User: How can a small helical binder grip a surface where greasy side chains lie among charged groups and exposed backbone? The target is a carboxypeptidase regulatory-like domain-containing protein from Gimesia.

Target sequence: MNARFLILSFLILASGCSGSDLSYDKAAVHGTVTVNGEPLSSGKIRFIPLVDTVSKLTVADIVDGNYEFDAENGPGVGEHRVEIISIRKTGEKVQIPDEPEGTMREVTEQILPAIYNTSSRLTLEVKEGENEGNFDLKMKE

Starting minibinder: DYYSYYSEPYAYYMYFKNYLEAFEKAYDKALAANDLEKLKRLAKFAKVFIDQIEEKGNPAYEYFKEMFRYYYEKIKKYLAQQ

The predicted pose of the binder on its target:
């Protein structure tokens, strides 16, 4: 490779840094979500930065009670509020009056109490490097 | 209707709305205390939110983007005078 080719590669890298204004330390997070000690089969976990934490909102799937963020797509270093959701189909269908021929849609519901999502007080302080966050949710039987 | 709070467009709308409200309170406190380090962090926070709203590209979030841009510029101007 000649020097001209290396200079062009360097300029391309500099141009590719146009998003560098969004610079903040990201971290990996992994862990478990259980309900009364049993793995949550499916759901989503949201890491919502507190106002002092420079981070995007980040979301991971919960699969058989496990979730993960790699560092590249992980939450920023700092305190986060954590929301956990799990939506299931109820088995019911409803007719949509404004749709042609009364289109049927499946009814869904959030199965977790609001204290784990809309009113959540769950938190995790995300630190540089790797983090483990395990959440055992309680529900009345 | 059968759309839940947890549809992605609605969740992000409420996320941006609630964070703008919290941001404004934190900004007022930081400005009143002349807390320059807090103001610097708030400017970074505003920039991160602007970028995420642009990534989503949904016109419903435009108001929040404009408000975070307003605060970002206001903080930058204030810091330059200190």
């Amino acid at each position: 490779m000649n020097a001209r080719f290396l200079i062009l590669s360097f300029l391309i890298l500099a141009s590719g840094c146009s998003g560098s204004d969004l610079s903040y330390d990201k971290a990996a997070v992994h862990g478990t979500v259980t309900v009364n000690g049993e793995p949550l089969s499916s759901g989503k976990i949201r890491f919502i930065p507190l106002v002092d934490t420079v981070s995007k909102l980040t979301v991971a799937d919960i699969v058989d009670g496990n979730y993960e963020f790699d560092a590249e797509n992980g939450p920023g270093v700092g305190e986060h509020r954590v929301e956990i959701i799990s939506i299931r189909k109820t088995g019911e269908k409803v007719q949509i009056p404004d749709e042609p021929e009364g289109t049927m849609r499946e009814v869904t519901e959030q199965i977790l109490p609001a204290i784990y999502n809309t009113s959540s007080r769950l938190t995790l302080e995300v630190k540089e490097g790797e983090n483990e966050g395990n959440f055992d949710l309680k529900m009345k039987e | 209707d059968y759309y839940s709070y947890y549809s992605e467009p609605y969740a992000y709308y409420m996320y941006f709305k609630n964070y703008l409200e919290a941001f404004e309170k934190a900004y007022d406190k930081a400005l009143a205390a002349n807390d320059l380090e807090k103001l610097k962090r708030l400017a970074k926070f505003a920039k991160v939110f602007i970028d995420q709203i642009e990534e989503k590209g949904n016109p419903a979030y435009e108001y929040f983007k404009e408000m975070f841009r307003y605060y970002y510029e206001k903080i930058k101007k204030y810091l330059a005078q200190q």

Reply: It has to cover the nonpolar patches while offering partners to the polar groups it shields from water. All structures and binding changes here are computed, reflecting how a structure prediction model rates each variant's interface, and none is measured. Each variant is built on, and compared with, the best design so far, called the template.

User: What does Val48 to Thr do in the binder's second helix?

Reply: Predicted binding is far weaker. Valine sits against the target's Leu22, Tyr24, Ser55 and Lys56, whereas the threonine variant cannot be placed reliably. The two side chains have similar shapes, so the likely cost is a hydroxyl where a methyl group belongs.

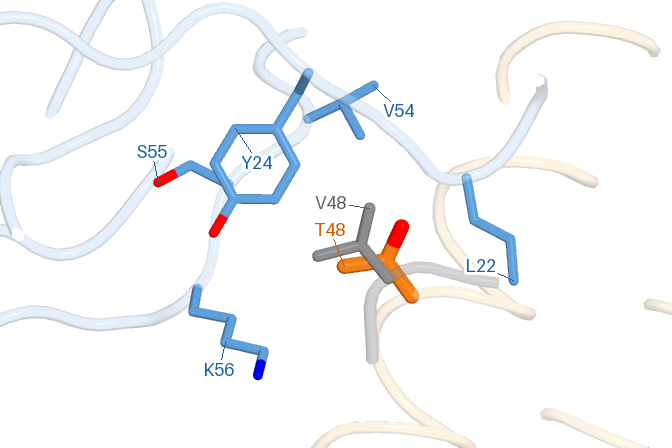
Val48 to Thr, with the old side chain gray, the new one orange, and target residues, including Leu22, Tyr24 and Lys56, blue. The close-ups each come from a single predicted structure, whose polar contacts are dashed; the text goes by what most predictions agree on, which may be fewer bonds.

User: And Tyr6 to Thr, in the binder's opening loop?

Reply: Predicted binding is about the same, so tyrosine stays. It touches the target's Ile85, Ile87, Gln110 and Thr118 and hydrogen-bonds to Asn117. Threonine keeps only Ile87 of these, but its backbone bonds to target Arg46, which may compensate.

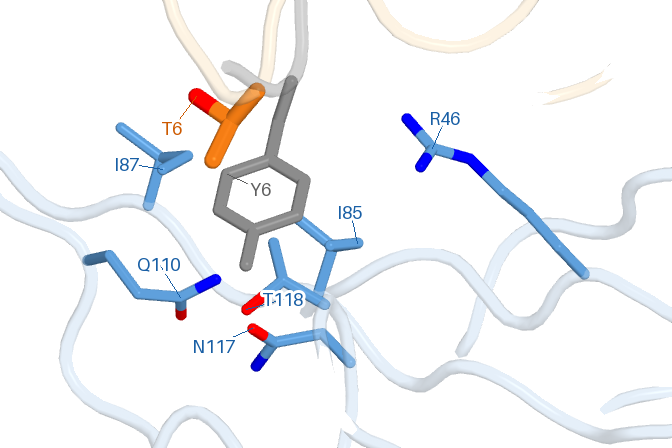
Tyr6 to Thr near target Arg46, Ile87 and Asn117.

User: What about Gln52 to Asp, in the second helix?

Reply: This weakens predicted binding. Glutamine lies against target Lys56 and hydrogen-bonds to the backbone of Leu57. With aspartate, the binder's placement is uncertain. Being shorter and lacking a hydrogen-bond donor, it probably cannot reproduce that bond.

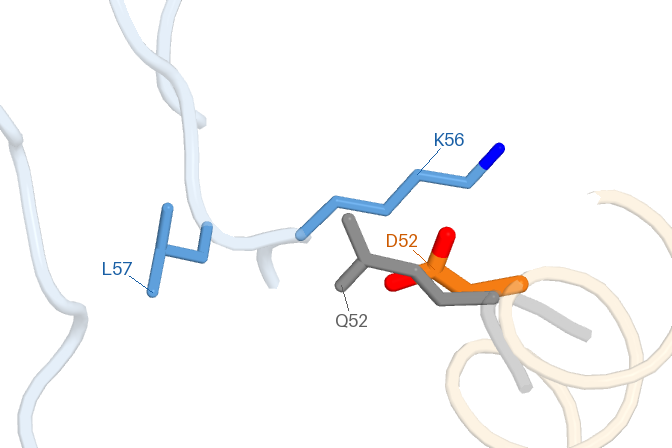
Gln52 to Asp beside target Lys56 and Leu57.

User: Gln52 to Trp?

Reply: Predicted binding becomes much weaker, and no dependable arrangement emerges. Tryptophan can donate a hydrogen bond, but its bulky rings may not fit where glutamine reaches past target Lys56 to the backbone.

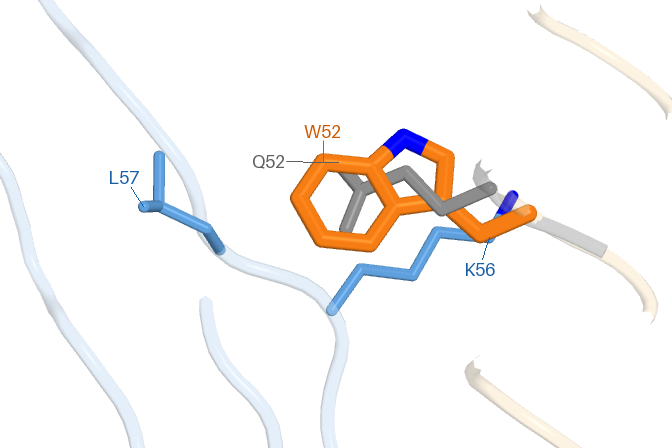
Gln52 to Trp beside target Lys56 and Leu57.

User: How does Glu55 to Asp fare, a turn further along?

Reply: It gives weaker predicted binding. Glutamate forms a salt bridge with target Lys56, while the variant has no trustworthy bound structure. The charge is unchanged, which suggests that the reach of glutamate's extra methylene matters.

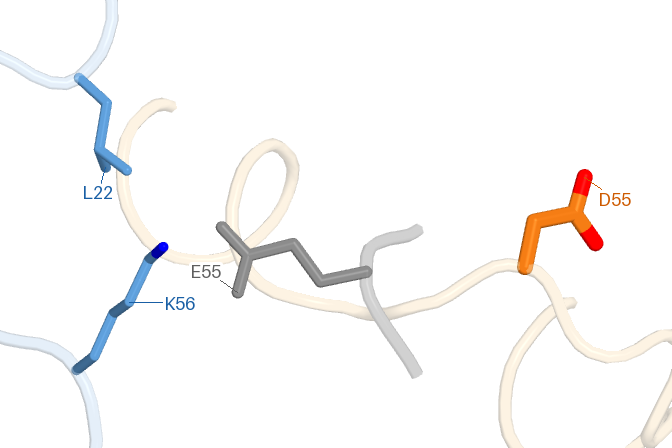
Glu55 to Asp, laid onto the template's pose, near target Leu22 and Lys56.

User: What happens with Gln52 to Tyr?

Reply: Binding is predicted to be far weaker. The model cannot settle where this variant sits. A hydroxyl at the end of a rigid ring is presumably a poor substitute for the flexible amide that meets target Leu57.

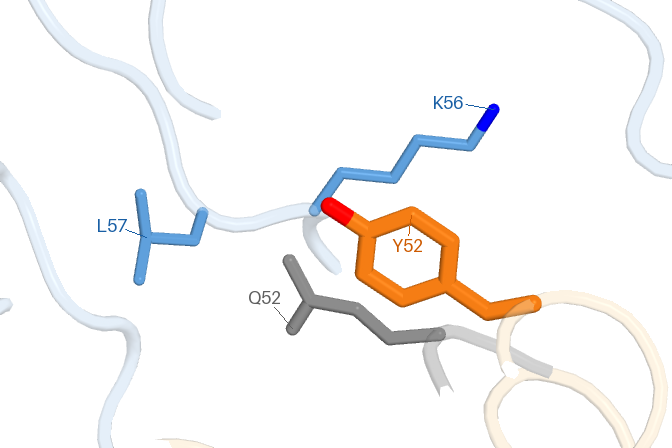
Gln52 to Tyr with target Lys56 and Leu57.

User: And Gln52 to Leu?

Reply: Predicted binding is again much weaker, with no reliable placement. Leucine's side chain cannot hydrogen-bond to target Leu57 at all. Together, the substitutions here suggest a need for both glutamine's shape and its amide. The starting design remains the template.

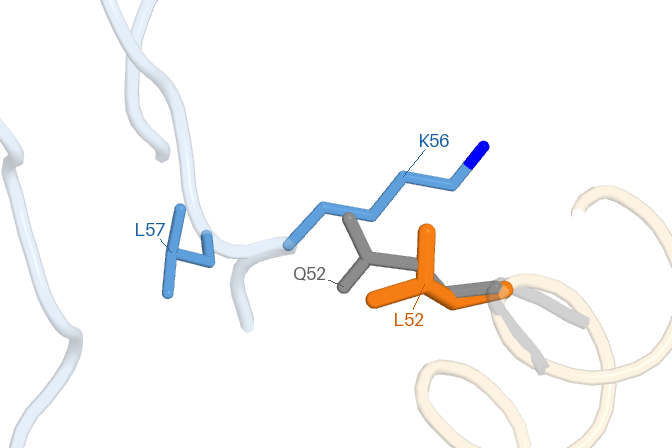
Gln52 to Leu, laid onto the template's pose, with target Lys56 and Leu57.

User: What about Phe45 to Val, also in the second helix?

Reply: Predicted binding is far stronger, and this variant becomes the template. Phenylalanine rests on target Val51, whereas valine meets Val54, and the binder shifts position. The smaller nonpolar side chain may let the helix seat better against this target loop.

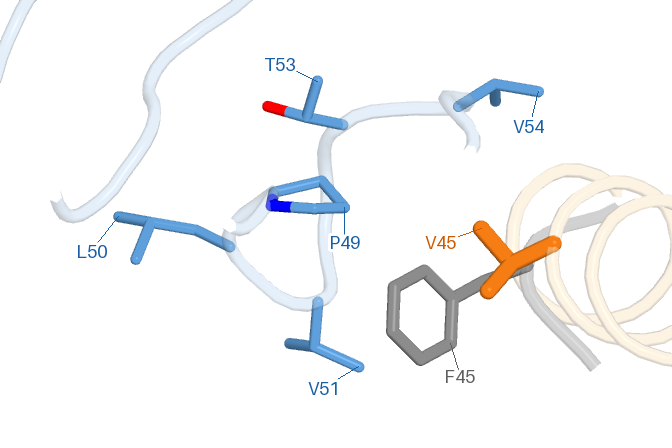
Phe45 to Val near target Pro49, Val51 and Val54.

User: How about Lys47 to Ala, on the same helix?

Reply: The edit strengthens predicted binding and is carried forward. Lysine contacts target Leu22, while alanine lies against Cys17 and Asp21 as the binder shifts again. Binder Asp51 now touches target Leu22 and forms a salt bridge with Lys56, and binder Lys44 reaches target Asp21. The bridge from binder Lys38 to target Asp52 is lost. Removing a long side chain plausibly lets its neighbours approach the target.

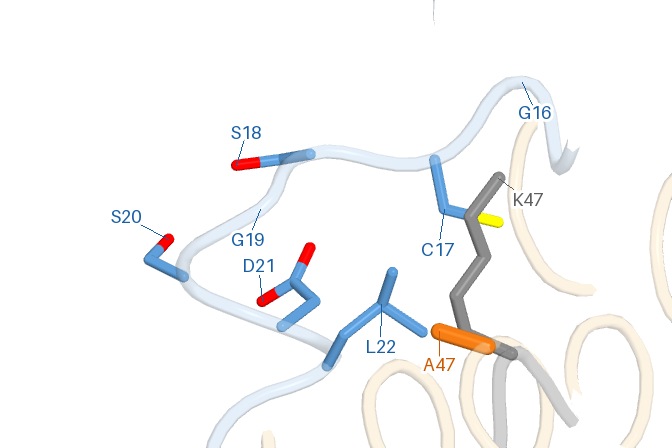
Lys47 to Ala near target Cys17, Asp21 and Leu22.

User: Back in the opening loop, what does Tyr6 to Gln do?

Reply: Predicted binding hardly changes, so the template stands. Tyrosine now touches the target's Ile85, Ile87 and Gln110, and its backbone bonds to Arg46. Glutamine retains only Ile87, while binder Lys38 regains its bridge to target Asp52. As with threonine, the ring seems dispensable.

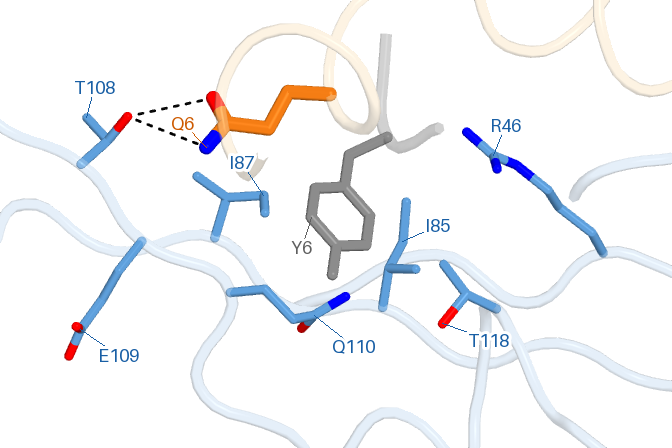
Tyr6 to Gln near target Arg46, Ile85, Ile87 and Gln110.

User: And Glu73 to Asp, in the third helix?

Reply: There is little difference in predicted binding, and the edit is dropped. Glutamate only grazes target Gly16, and aspartate makes no lasting contact. The bridge between binder Lys38 and target Asp52 returns here too, without evident benefit.

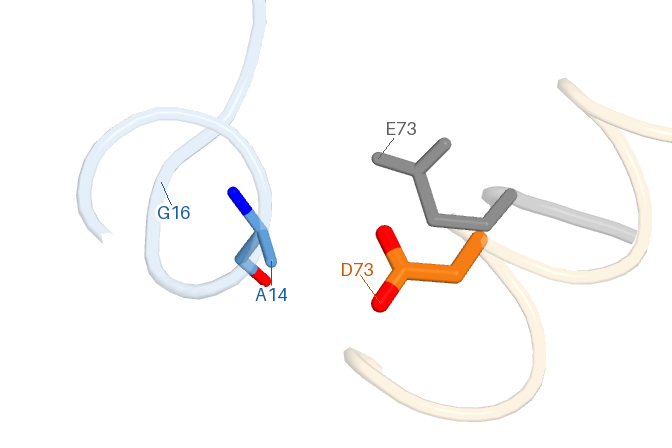
Glu73 to Asp near target Ala14 and Gly16.

User: What comes of Tyr19 to Met, in the first helix?

Reply: Predicted binding is stronger, and Met19 joins the template. Tyrosine covers the target's Pro49, Leu50 and Val51, hydrogen-bonding to the backbone of Leu50 and Val51. Methionine gives up those bonds but still lies on Pro49 and Val51, a nonpolar patch its flexible chain may fit better. Changes elsewhere could contribute, since binder Tyr6 gains contact and a hydrogen bond with target Asn117, and binder Tyr15 bonds to the backbone of target Leu57.

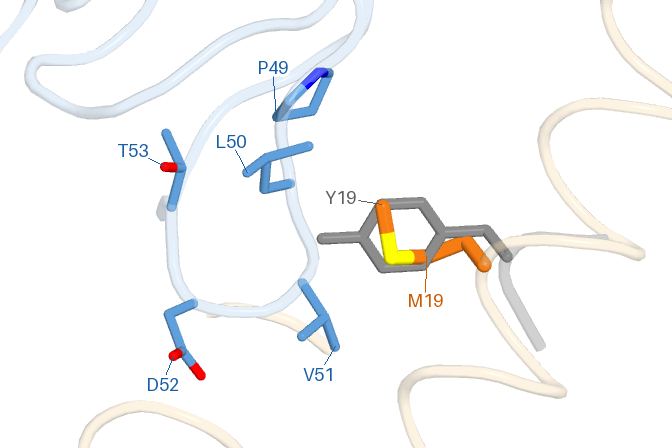
Tyr19 to Met beside target Pro49, Leu50 and Val51.

User: Phe49 to Gln, in the second helix?

Reply: This variant has stronger predicted binding and becomes the template. Phenylalanine merely brushes the target's Pro49 and Ser55, whereas glutamine hydrogen-bonds to the Ser55 backbone, probably satisfying a polar group the ring cannot. Binder Arg41 also settles against target Val54, although binder Tyr15 loses its bond to target Leu57.

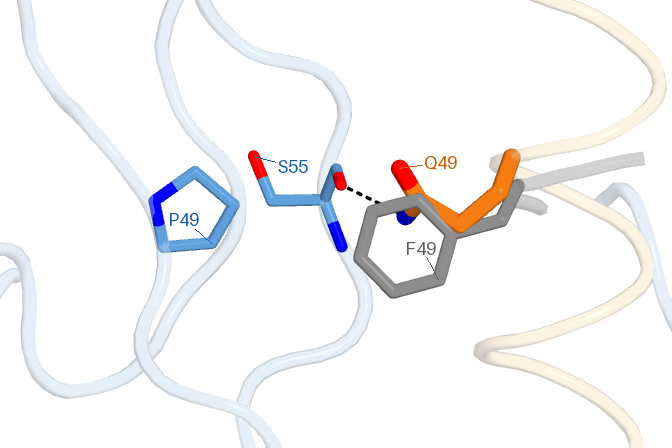
Phe49 to Gln near target Pro49 and Ser55.

User: What about Phe23 to Val, in the first helix?

Reply: Predicted binding stays level, and phenylalanine remains. Either side chain only skims target Val51, so size appears to matter little. Binder Tyr5 picks up target Thr118, while binder Arg41 leaves target Val54.

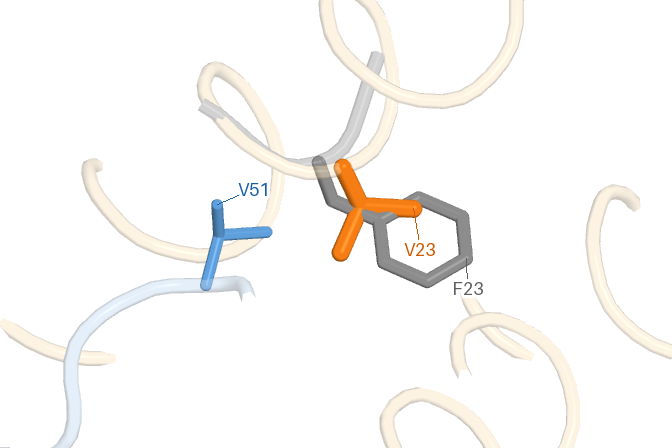
Phe23 to Val near target Val51.

User: How does Val48 to Ile fare?

Reply: Predicted binding is essentially unchanged, so valine is kept. In this template it touches the target's Tyr24, Ser55 and Lys56, and isoleucine adds Leu22. Set beside the earlier threonine variant, this suggests that the site tolerates a little extra bulk more readily than polarity.

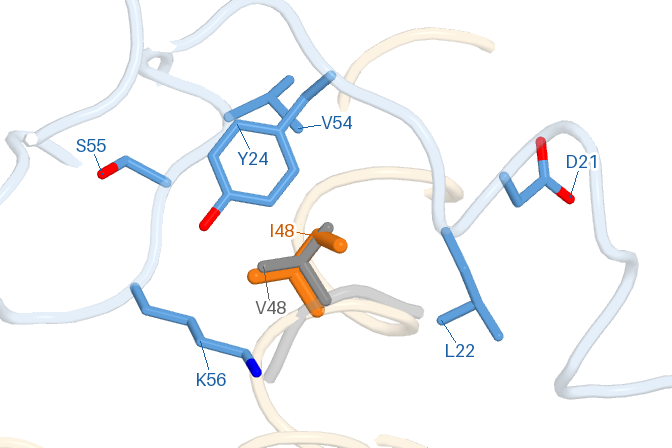
Val48 to Ile among target Leu22, Tyr24, Ser55 and Lys56.

User: And Glu73 to Asn?

Reply: It leaves predicted binding much as it is and is not adopted. The faint contact with target Gly16 disappears, as it does with aspartate. Neither length nor charge seems important here.

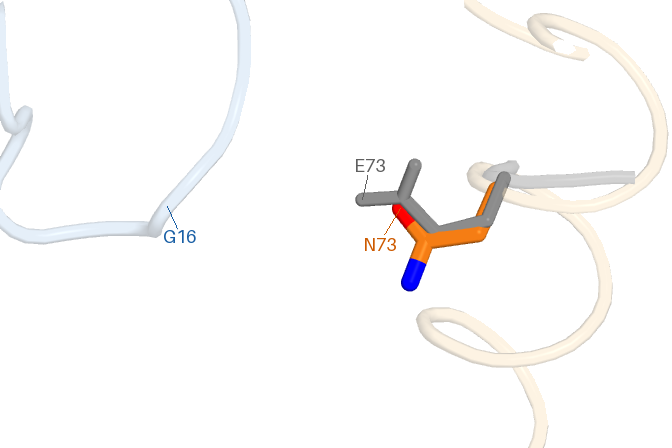
Glu73 to Asn near target Gly16.

User: What does Tyr61 to Phe do in the third helix?

Reply: Predicted binding holds steady, and the template is retained. Neither ring makes persistent contact with the target, which probably explains why the hydroxyl is not missed.

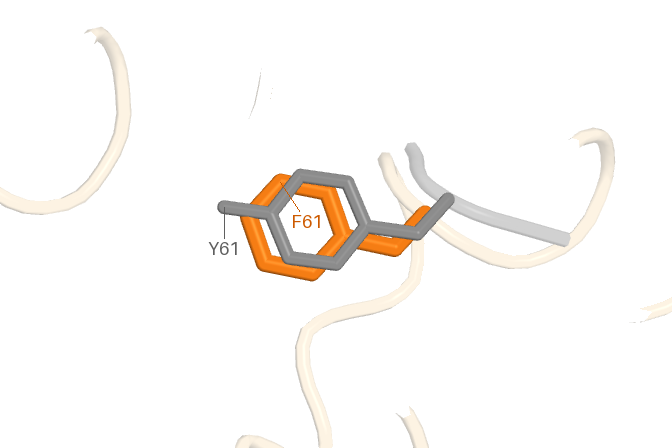
Tyr61 to Phe, with no target residue close enough to draw.

User: Which design comes out best overall?

Reply: It combines Phe45 to Val, Lys47 to Ala, Tyr19 to Met and Phe49 to Gln. Its predicted binding is far stronger than the starting design's, and its interface is modelled with confidence.

Best design: DYYSYYSEPYAYYMYFKNMLEAFEKAYDKALAANDLEKLKRLAKVAAVQIDQIEEKGNPAYEYFKEMFRYYYEKIKKYLAQQ

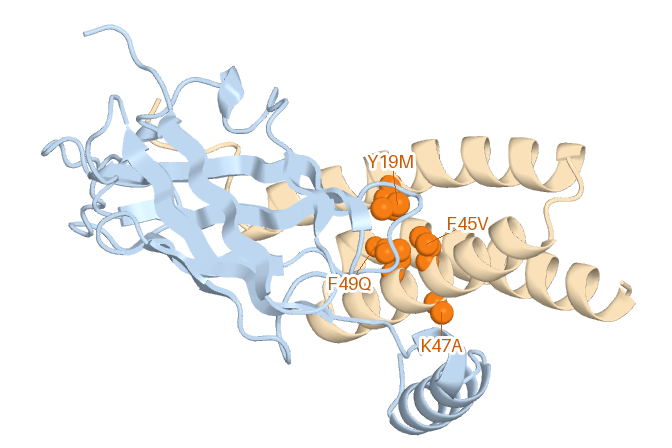
The whole final complex, with the target pale blue, the binder pale orange, and side chains that differ from the start as orange spheres.

User: So what does this target want from a binder?

Reply: The predictions favor a second helix fitted closely to the target's Val54 to Leu57 stretch and the region around Asp21. On the binder, that means compact nonpolar residues, with valine at 45, alanine at 47 and valine or isoleucine at 48. Glutamines at 49 and 52 bond to the target's backbone, while binder Asp51 and Glu55 pair with target Lys56.

From the first helix, Tyr12, Tyr15 and a flexible Met19 cover the target's Leu57, Ile48, Pro49 and Val51. From the third, Tyr72 and Lys76 engage target Asp21, though no variant tests them. Binder positions 6, 23, 61 and 73 tolerate the substitutions tried.

The predictions argue against replacing binder Gln52, shortening Glu55 or making position 48 polar. They also disfavor phenylalanine at 45 or 49, lysine at 47 and tyrosine at 19.